Interviewer: How does a nanobody grip a surface that mixes exposed hydrophobic groups with charges of both signs? The target is ferredoxin-NAD+ reductase from Pseudomonadota, possibly just one domain.

Target: MTDSDRPPLVRIEPLGASFDAPDSLTLLEAAAFAHVSLPRSCRNGTCRSCLCRIVSGSVRYTIEWPGLSREEKADGYTLPCVAVATSDLVLDVPDAALIG

Starting nanobody: QVKLEESGGGLVQAGRSLRLSCAASEHLSEDYVMGWFRQAPGKERESVAVIELAGGPTSYADSVKGRFTISRDNAKKTLYLQMNSLKPEDTAVYYCAAADFSPLGPVSWGQGTQVTVSS

Here is the predicted structure of the unmutated complex.
Amino acid sequence: MTDSDRPPLVRIEPLGASFDAPDSLTLLEAAAFAHVSLPRSCRNGTCRSCLCRIVSGSVRYTIEWPGLSREEKADGYTLPCVAVATSDLVLDVPDAALIG
Amino acid sequence: QVKLEESGGGLVQAGRSLRLSCAASEHLSEDYVMGWFRQAPGKERESVAVIELAGGPTSYADSVKGRFTISRDNAKKTLYLQMNSLKPEDTAVYYCAAADFSPLGPVSWGQGTQVTVSS
């Protein structure tokens, strides 16, 4: 058993879905390939339509200047369209849905 | 429902290059995300490269960064994966996948194309 090869696991609440989020995918992309719809519009981190709260875990960003204030980052907010999981995550995304 | 057909796989020597193609049965809107995945014998399918058709960032697995490039040609409805400096560890069946984000529908998968890299 090699835990170093297992990607981070993301759980979406309140929906209850879980999916693997390897570092090659943003959270939005990982969700999509797992049939989980997350809110989005611009998908480049500027419009904040994908804003959600991290209940537990950590992320890094694919862009230098994500559209989050310093206070929002400190309060646990993230933008899944430009975030990559660095640990197992639980996200609060009330508008998430399972699709087919 | 969009259909995806991969081509371009084969047997190549390590250090050489291959270019995979994924033809879509219809024009895919900018609301799609497309990617290449691979599955080696005895391993789970893993993501290789992903591109958002709306012009979002491309992303790559660490194991292929700097060697593989994902791209698309909207006029030809085709997704490409340029694979340079191939290693035996790249041996796998490569799958093309597409997900429509508006609304998010079932993920479409191709049948796969075998890539075998000999030392």
């Amino acid at each position: 058993m090699t835990d170093s090869d297992r990607p981070p696991l993301v759980r979406i609440e309140p929906l209850g879905a879980s999916f693997d989020a390897p570092d090659s995918l943003t959270l939005l992309e990982a969700a999509a390939f797992a049939h989980v719809s997350l809110p989005r519009s611009c998908r480049n981190g500027t419009c904040r339509s994908c804003l959600c709260r991290i209940v537990s875990g950590s992320v890094r960003y694919t862009i230098e200047w994500p559209g989050l204030s310093r206070e929002e980052k400190a309060d646990g907010y993230t933008l899944p369209c430009v975030a990559v999981a660095t640990s197992d995550l639980v996200l609060d995304v009330p508008d998430a849905a399972l699709i087919g | 429902q969009v259909k995806l057909e991969e081509s371009g796989g084969g047997l190549v020597q390590a250090g050489r290059s291959l270019r995979l193609s994924c033809a879509a049965s219809e024009h895919l809107s900018e609301d799609y995300v497309m990617g290449w995945f691979r599955q080696a014998p005895g391993k789970e399918r893993e993501s290789v490269a992903v591109i958002e058709l709306a012009g979002g960032p491309t992303s790559y697995a660490d194991s292929v960064k700097g060697r593989f490039t994902i791209s698309r040609d909207n006029a030809k409805k085709t997704l490409y994966l340029q694979m340079n400096s191939l290693k035996p560890e790249d041996t796998a069946v490569y799958y093309c996948a597409a997900a429509d984000f508006s609304p998010l529908g079932p993920v479409s998968w191709g049948q796969g194309t075998q890539v075998t890299v000999s030392s």

Designer: It must cover the greasy parts without burying unpartnered charges. Every structure and outcome here is computed, not measured. Numbering is sequential along each chain, rather than by antibody convention.

Interviewer: What does A54E do in the binder's CDR2?

Designer: The starting design has no reliable placement, so A54 has no assignable contacts. Predicted affinity stays about level. E54 forms a salt bridge with target R43, apparently without net benefit, and the start remains the incumbent.

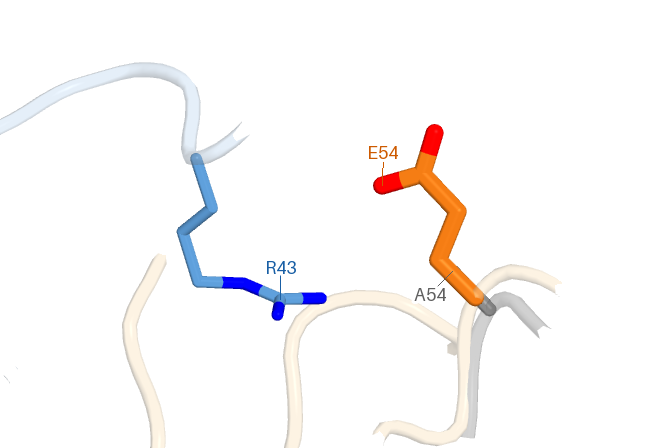
A54E near target R43, with the old binder overlaid on the new pose; in close-ups, old side chains are gray, new ones orange and target residues blue. Each close-up shows one of several predicted models, with close polar atoms joined by dashes; the text follows the consensus of the predictions, so the two can differ.

Interviewer: And Y32D in CDR1, where the contacts are likewise unknown?

Designer: It is expected to hurt and is dropped. The variant also lacks a reliable placement, leaving the cause unclear.

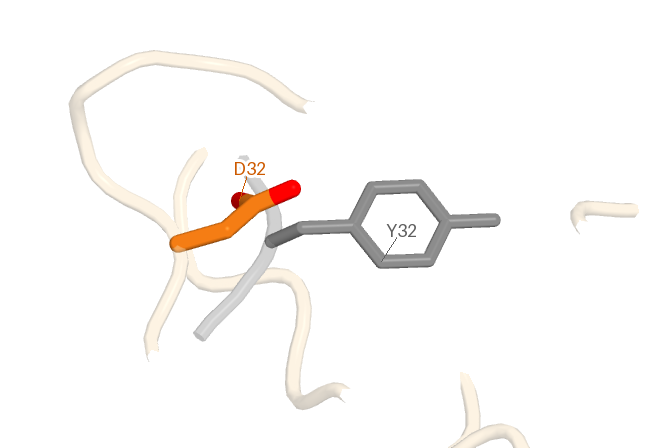
Y32D, with no target residue close enough to draw.

Interviewer: What about P103Y, at another unplaced position, in CDR3?

Designer: The modelled interaction gets stronger, making this the incumbent. Y103 rests against target S37 and I99, probably offering surface that proline cannot.

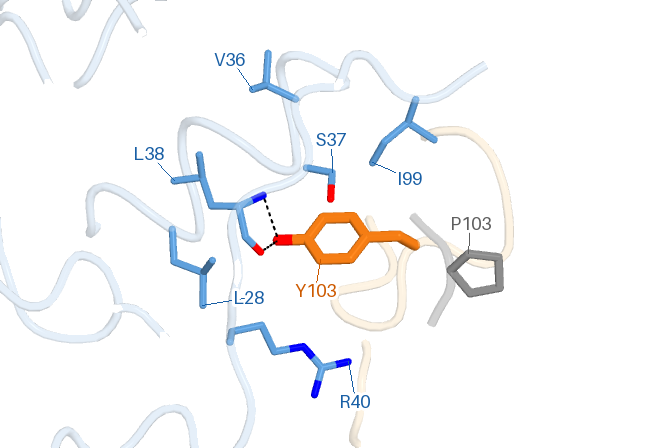
P103Y with target S37, L38, R40 and I99.

Interviewer: Next door, binder L104 has no consistent partner. What comes of L104G?

Designer: Predicted affinity decreases and the placement becomes uncertain, so leucine stays. Glycine may make the loop too flexible.

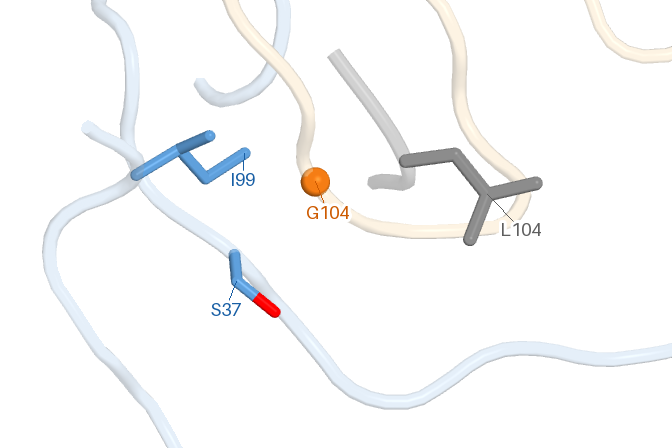
L104G overlaid on the earlier pose, with target S37 and I99.

Interviewer: How does G35R/F101L/S102Y/G105N fare?

Designer: Binder F101 lies against target L28, E29, A32, R40 and R43, with a backbone hydrogen bond to R40. G35 grazes target F33, S102 grazes R40, and G105 has no regular contact. The set is computed to be strongly unfavorable and is discarded. No credible pose remains, and no single replacement can be blamed.

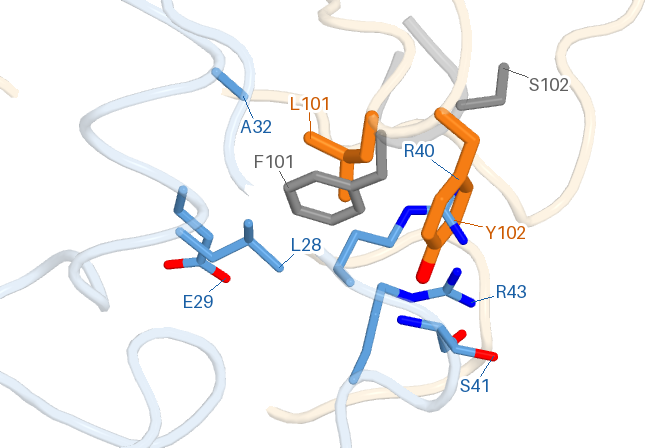
F101L and S102Y overlaid on the earlier pose, with target L28, E29, A32, R40 and R43.

Interviewer: And D31P/A99I/V107I?

Designer: Binder D31 pairs with target R43, A99 touches A32 and F33, and V107 touches F33 and H35. This variant is predicted to diminish binding sharply and is set aside. It has no dependable pose; a lost salt bridge or crowding around F33 could be responsible.

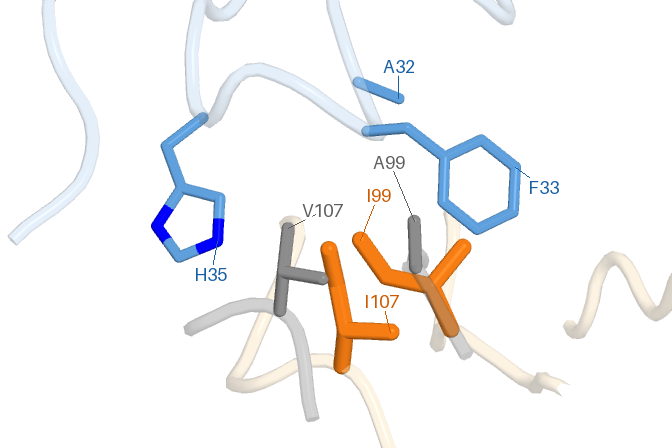
V107I and A99I with target A32, F33 and H35.

Interviewer: Binder S59, in CDR2, touches target S24 and hydrogen-bonds to its backbone. What does S59G do?

Designer: It is expected to help and becomes the incumbent. G59 only brushes S24, while binder V50 reaches target E29 and binder K65 nears the like-charged target R60. These contacts do not clearly explain the gain.

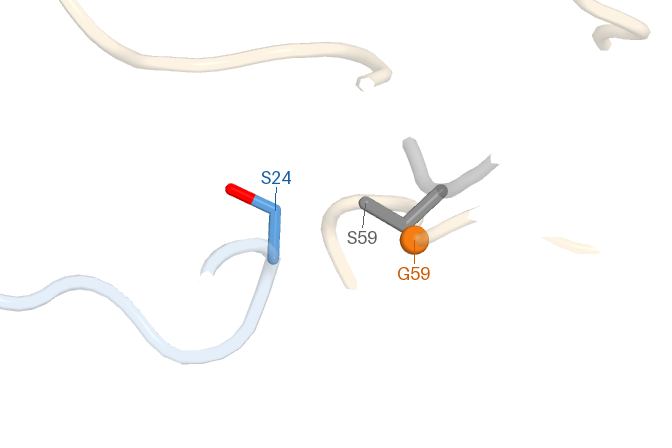
S59G with target S24.

Interviewer: What happens with D31R/E52R/P106R?

Designer: Binder D31 pairs with target R43, E52 sits against the equally negative E29, and P106 skims H35. Predicted affinity increases, and all three carry forward. In a shifted pose, R52 forms a salt bridge with E29 and a hydrogen bond to the S24 backbone, while R31 and R106 lightly touch R43 and I99, respectively. Binder W109 gains target F33 and H35, though other contacts go. Turning repulsion into attraction at E29 is a plausible reason, but it is not isolated.

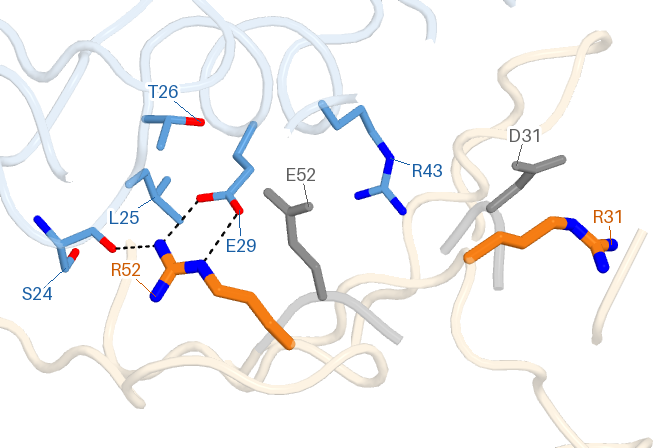
E52R and D31R with target S24, E29 and R43.

Interviewer: Binder V107 still contacts target F33 and H35. What about V107F?

Designer: The modelled interaction gets much weaker, so valine stays. F107 meets target H35 and I99 but loses F33, suggesting that the ring cannot fit where valine does.

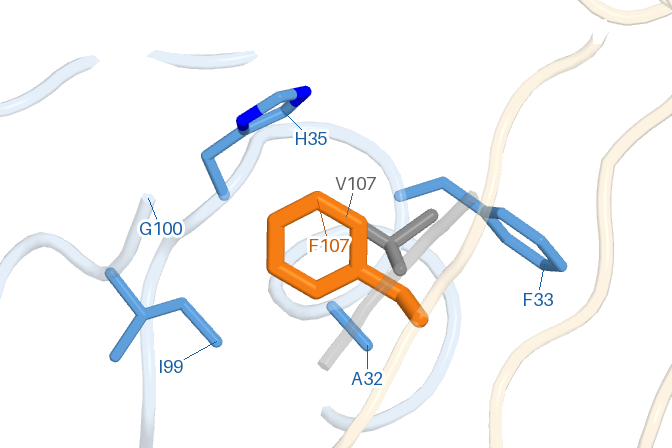
V107F with target F33, H35 and I99.

Interviewer: And V33L/G35D/G59R/A99L?

Designer: Binder V33 touches target E29 and F33, A99 touches F33, and the glycines graze F33 and S24, respectively. The combination is expected to hurt badly and is rejected. No reliable pose emerges, perhaps because bulk and charge crowd the target's F33.

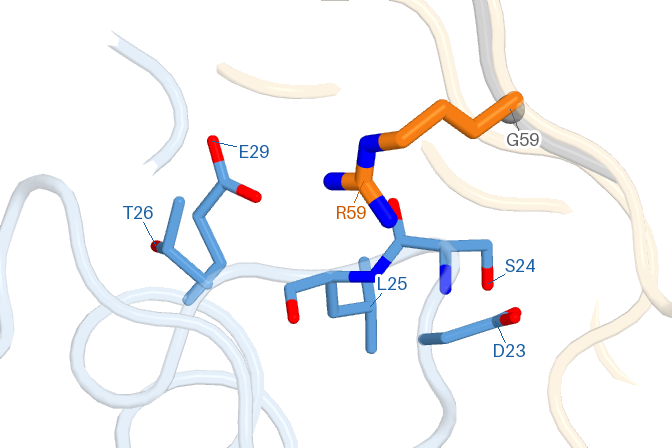
G59R overlaid on the earlier pose, with target D23, S24, L25 and E29.

Interviewer: Where does V33I/P57V/G59S/F101L lead?

Designer: Binder V33 contacts target E29 and F33, P57 has no stable partner, G59 brushes S24, and F101 covers L28, E29, A32 and R43. The result is computed to be favorable and becomes the incumbent. I33 keeps both contacts, V57 stays unengaged, S59 regains its hydrogen bond, and L101 retains E29 and R43. Binder V50, A99 and Y103 gain target F33, A32 and L38, respectively, though two hydrogen bonds disappear elsewhere. Better overall packing may explain it, and serine's return suggests that position 59 depends on context.

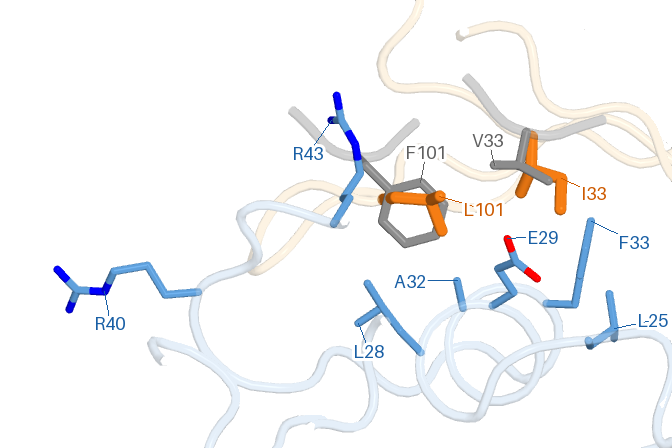
F101L and V33I with target L28, E29, A32, F33 and R43.

Interviewer: What of E30D/R31D/R52L/Y103P?

Designer: Binder E30 grazes target R43 and R31 leans on it. R52 bonds to E29 and S24, while Y103 contacts L38 and P39 and hydrogen-bonds to the D95 backbone. Predicted affinity decreases, so the incumbent stands. The pose shifts: D30 hydrogen-bonds to R43 through backbone, and D31 pairs with R40 and R43. But L52 only rests against E29 and R43, and P103 disengages. Those losses seem to outweigh the new salt bridges.

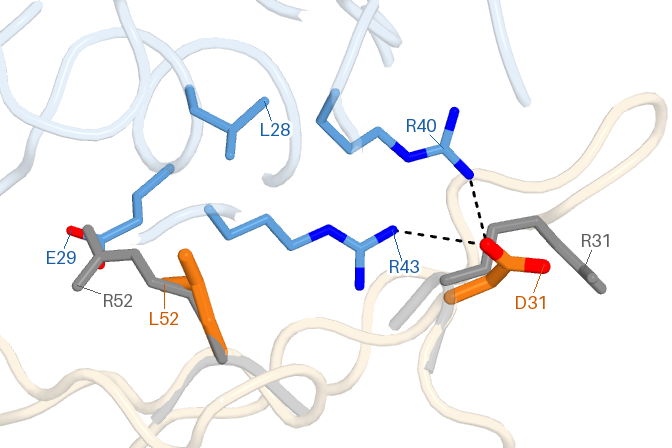
R52L and R31D with target E29, R40 and R43, the old binder overlaid on the new pose.

Interviewer: How about A97D/R106V/V107W in CDR3?

Designer: Binder A97 touches target F33, R106 touches I99, and V107 touches F33 and H35. The modelled interaction gets far weaker, and none is kept. D97 puts a charge against F33, V106 loses contact, W107 retains only H35, and binder Y103 loses its partners. Charge and bulk probably disturb the loop's seating.

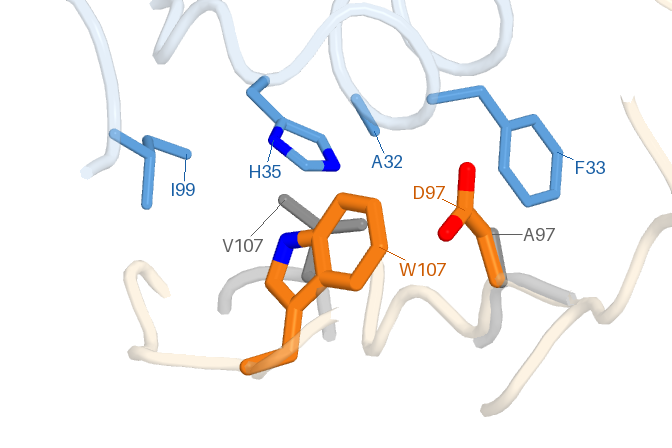
V107W and A97D with target F33, H35 and I99, the old binder overlaid on the new pose.

Interviewer: And E30K/R31K/R52G/Y103F?

Designer: Binder E30 and R31 adjoin target R43, R52 holds E29 and S24, and Y103 reaches L38, P39 and D95. This is predicted to diminish binding greatly and is dropped. The pose becomes uncertain, possibly through losing the arginine at 52 together with the tyrosine's hydroxyl.

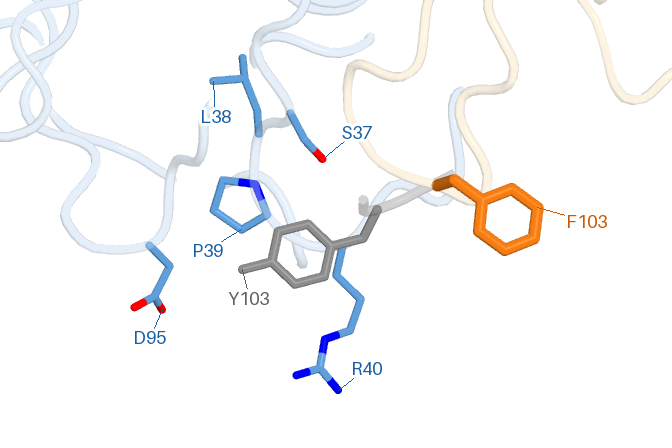
Y103F overlaid on the earlier pose, with target L38, P39 and D95.

Interviewer: Binder I33 sits against target E29 and F33. What does I33W do?

Designer: It is computed to be highly unfavorable, so isoleucine stays. No convincing pose survives; tryptophan is probably too large here.

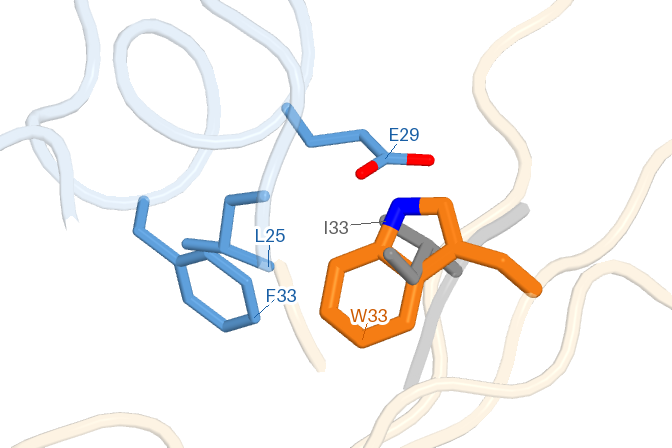
I33W with target L25, E29 and F33.

Interviewer: What follows from E30Y/A99V/Y103G?

Designer: Binder E30 skims target R43, A99 meets A32 and F33, and Y103 engages L38, P39 and D95. Predicted affinity decreases steeply, leaving the incumbent in place. Y30 finds no steady partner, V99 keeps both contacts, and G103 makes just a backbone hydrogen bond with R40. Binder V50, L101 and L104 also lose contacts, so removing the ring may unsettle the wider interface.

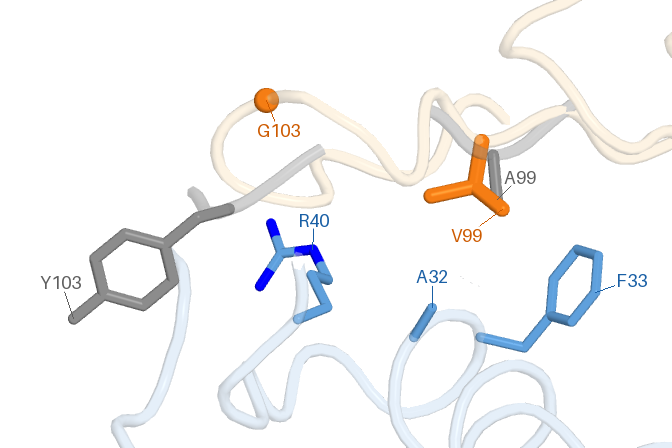
Y103G and A99V with target A32, F33 and R40, the old binder overlaid on the new pose.

Interviewer: And R31D/Y103H/L104F?

Designer: Binder R31 touches target R43, Y103 engages L38, P39 and D95, and L104 touches I99 with a backbone hydrogen bond to S37. The variant is expected to hurt and is not adopted. D31 pairs with R43, but H103 has only a backbone bond to R40, and F104 merely brushes R40 and I99. Again, a salt bridge seems not to repay lost CDR3 contacts.

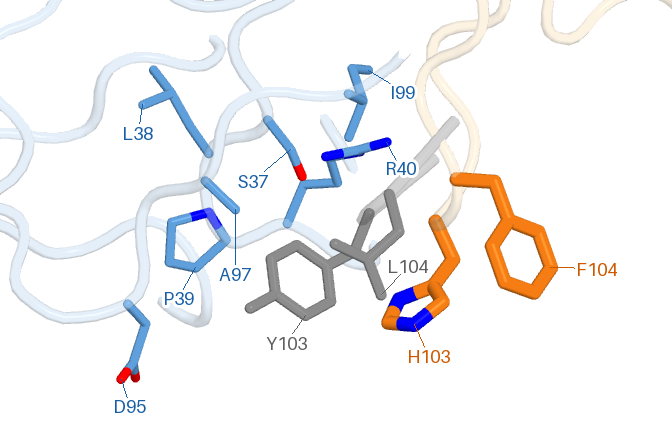
Y103H and L104F with target S37, L38, R40, D95 and I99.

Interviewer: Which design comes out best overall?

Designer: The one carrying D31R/V33I/E52R/P57V/F101L/P103Y/P106R. Its predicted binding far exceeds the start's, with moderate confidence in the interface.

Final nanobody: QVKLEESGGGLVQAGRSLRLSCAASEHLSERYIMGWFRQAPGKERESVAVIRLAGGVTSYADSVKGRFTISRDNAKKTLYLQMNSLKPEDTAVYYCAAADLSYLGRVSWGQGTQVTVSS

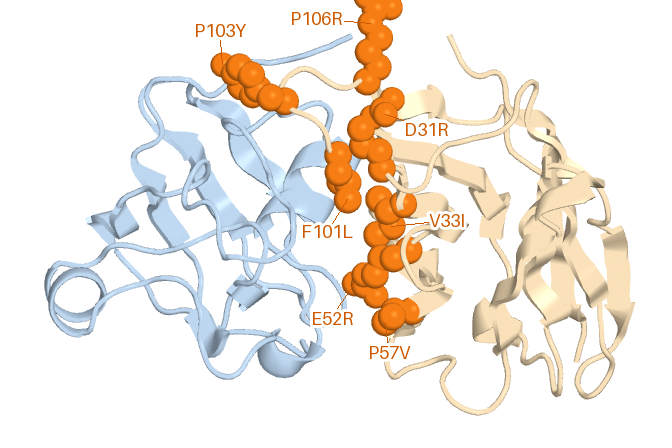
The final complex, target pale blue and binder pale orange, with side chains that differ from the start as orange spheres.

Interviewer: So what does this target want?

Designer: The predictions favor a hydrophobic cradle around its F33, built from compact binder residues I33, V50, A97, A99 and V107 plus framework F37 and W109. They favor arginine at binder 52, facing target E29 and the S24 backbone, with a small residue at 59. In CDR3, they favor L101 against target E29 and R43, tyrosine at 103 reaching L38, P39 and D95, and leucine at 104 beside S37 and I99.

They disfavor large aromatics at binder 33 and 107, and glycine at 104. Less certainly, since those replacements come in groups, they disfavor enlarging A99, placing charge against target F33, or giving up R52 or Y103 for salt bridges to target R43.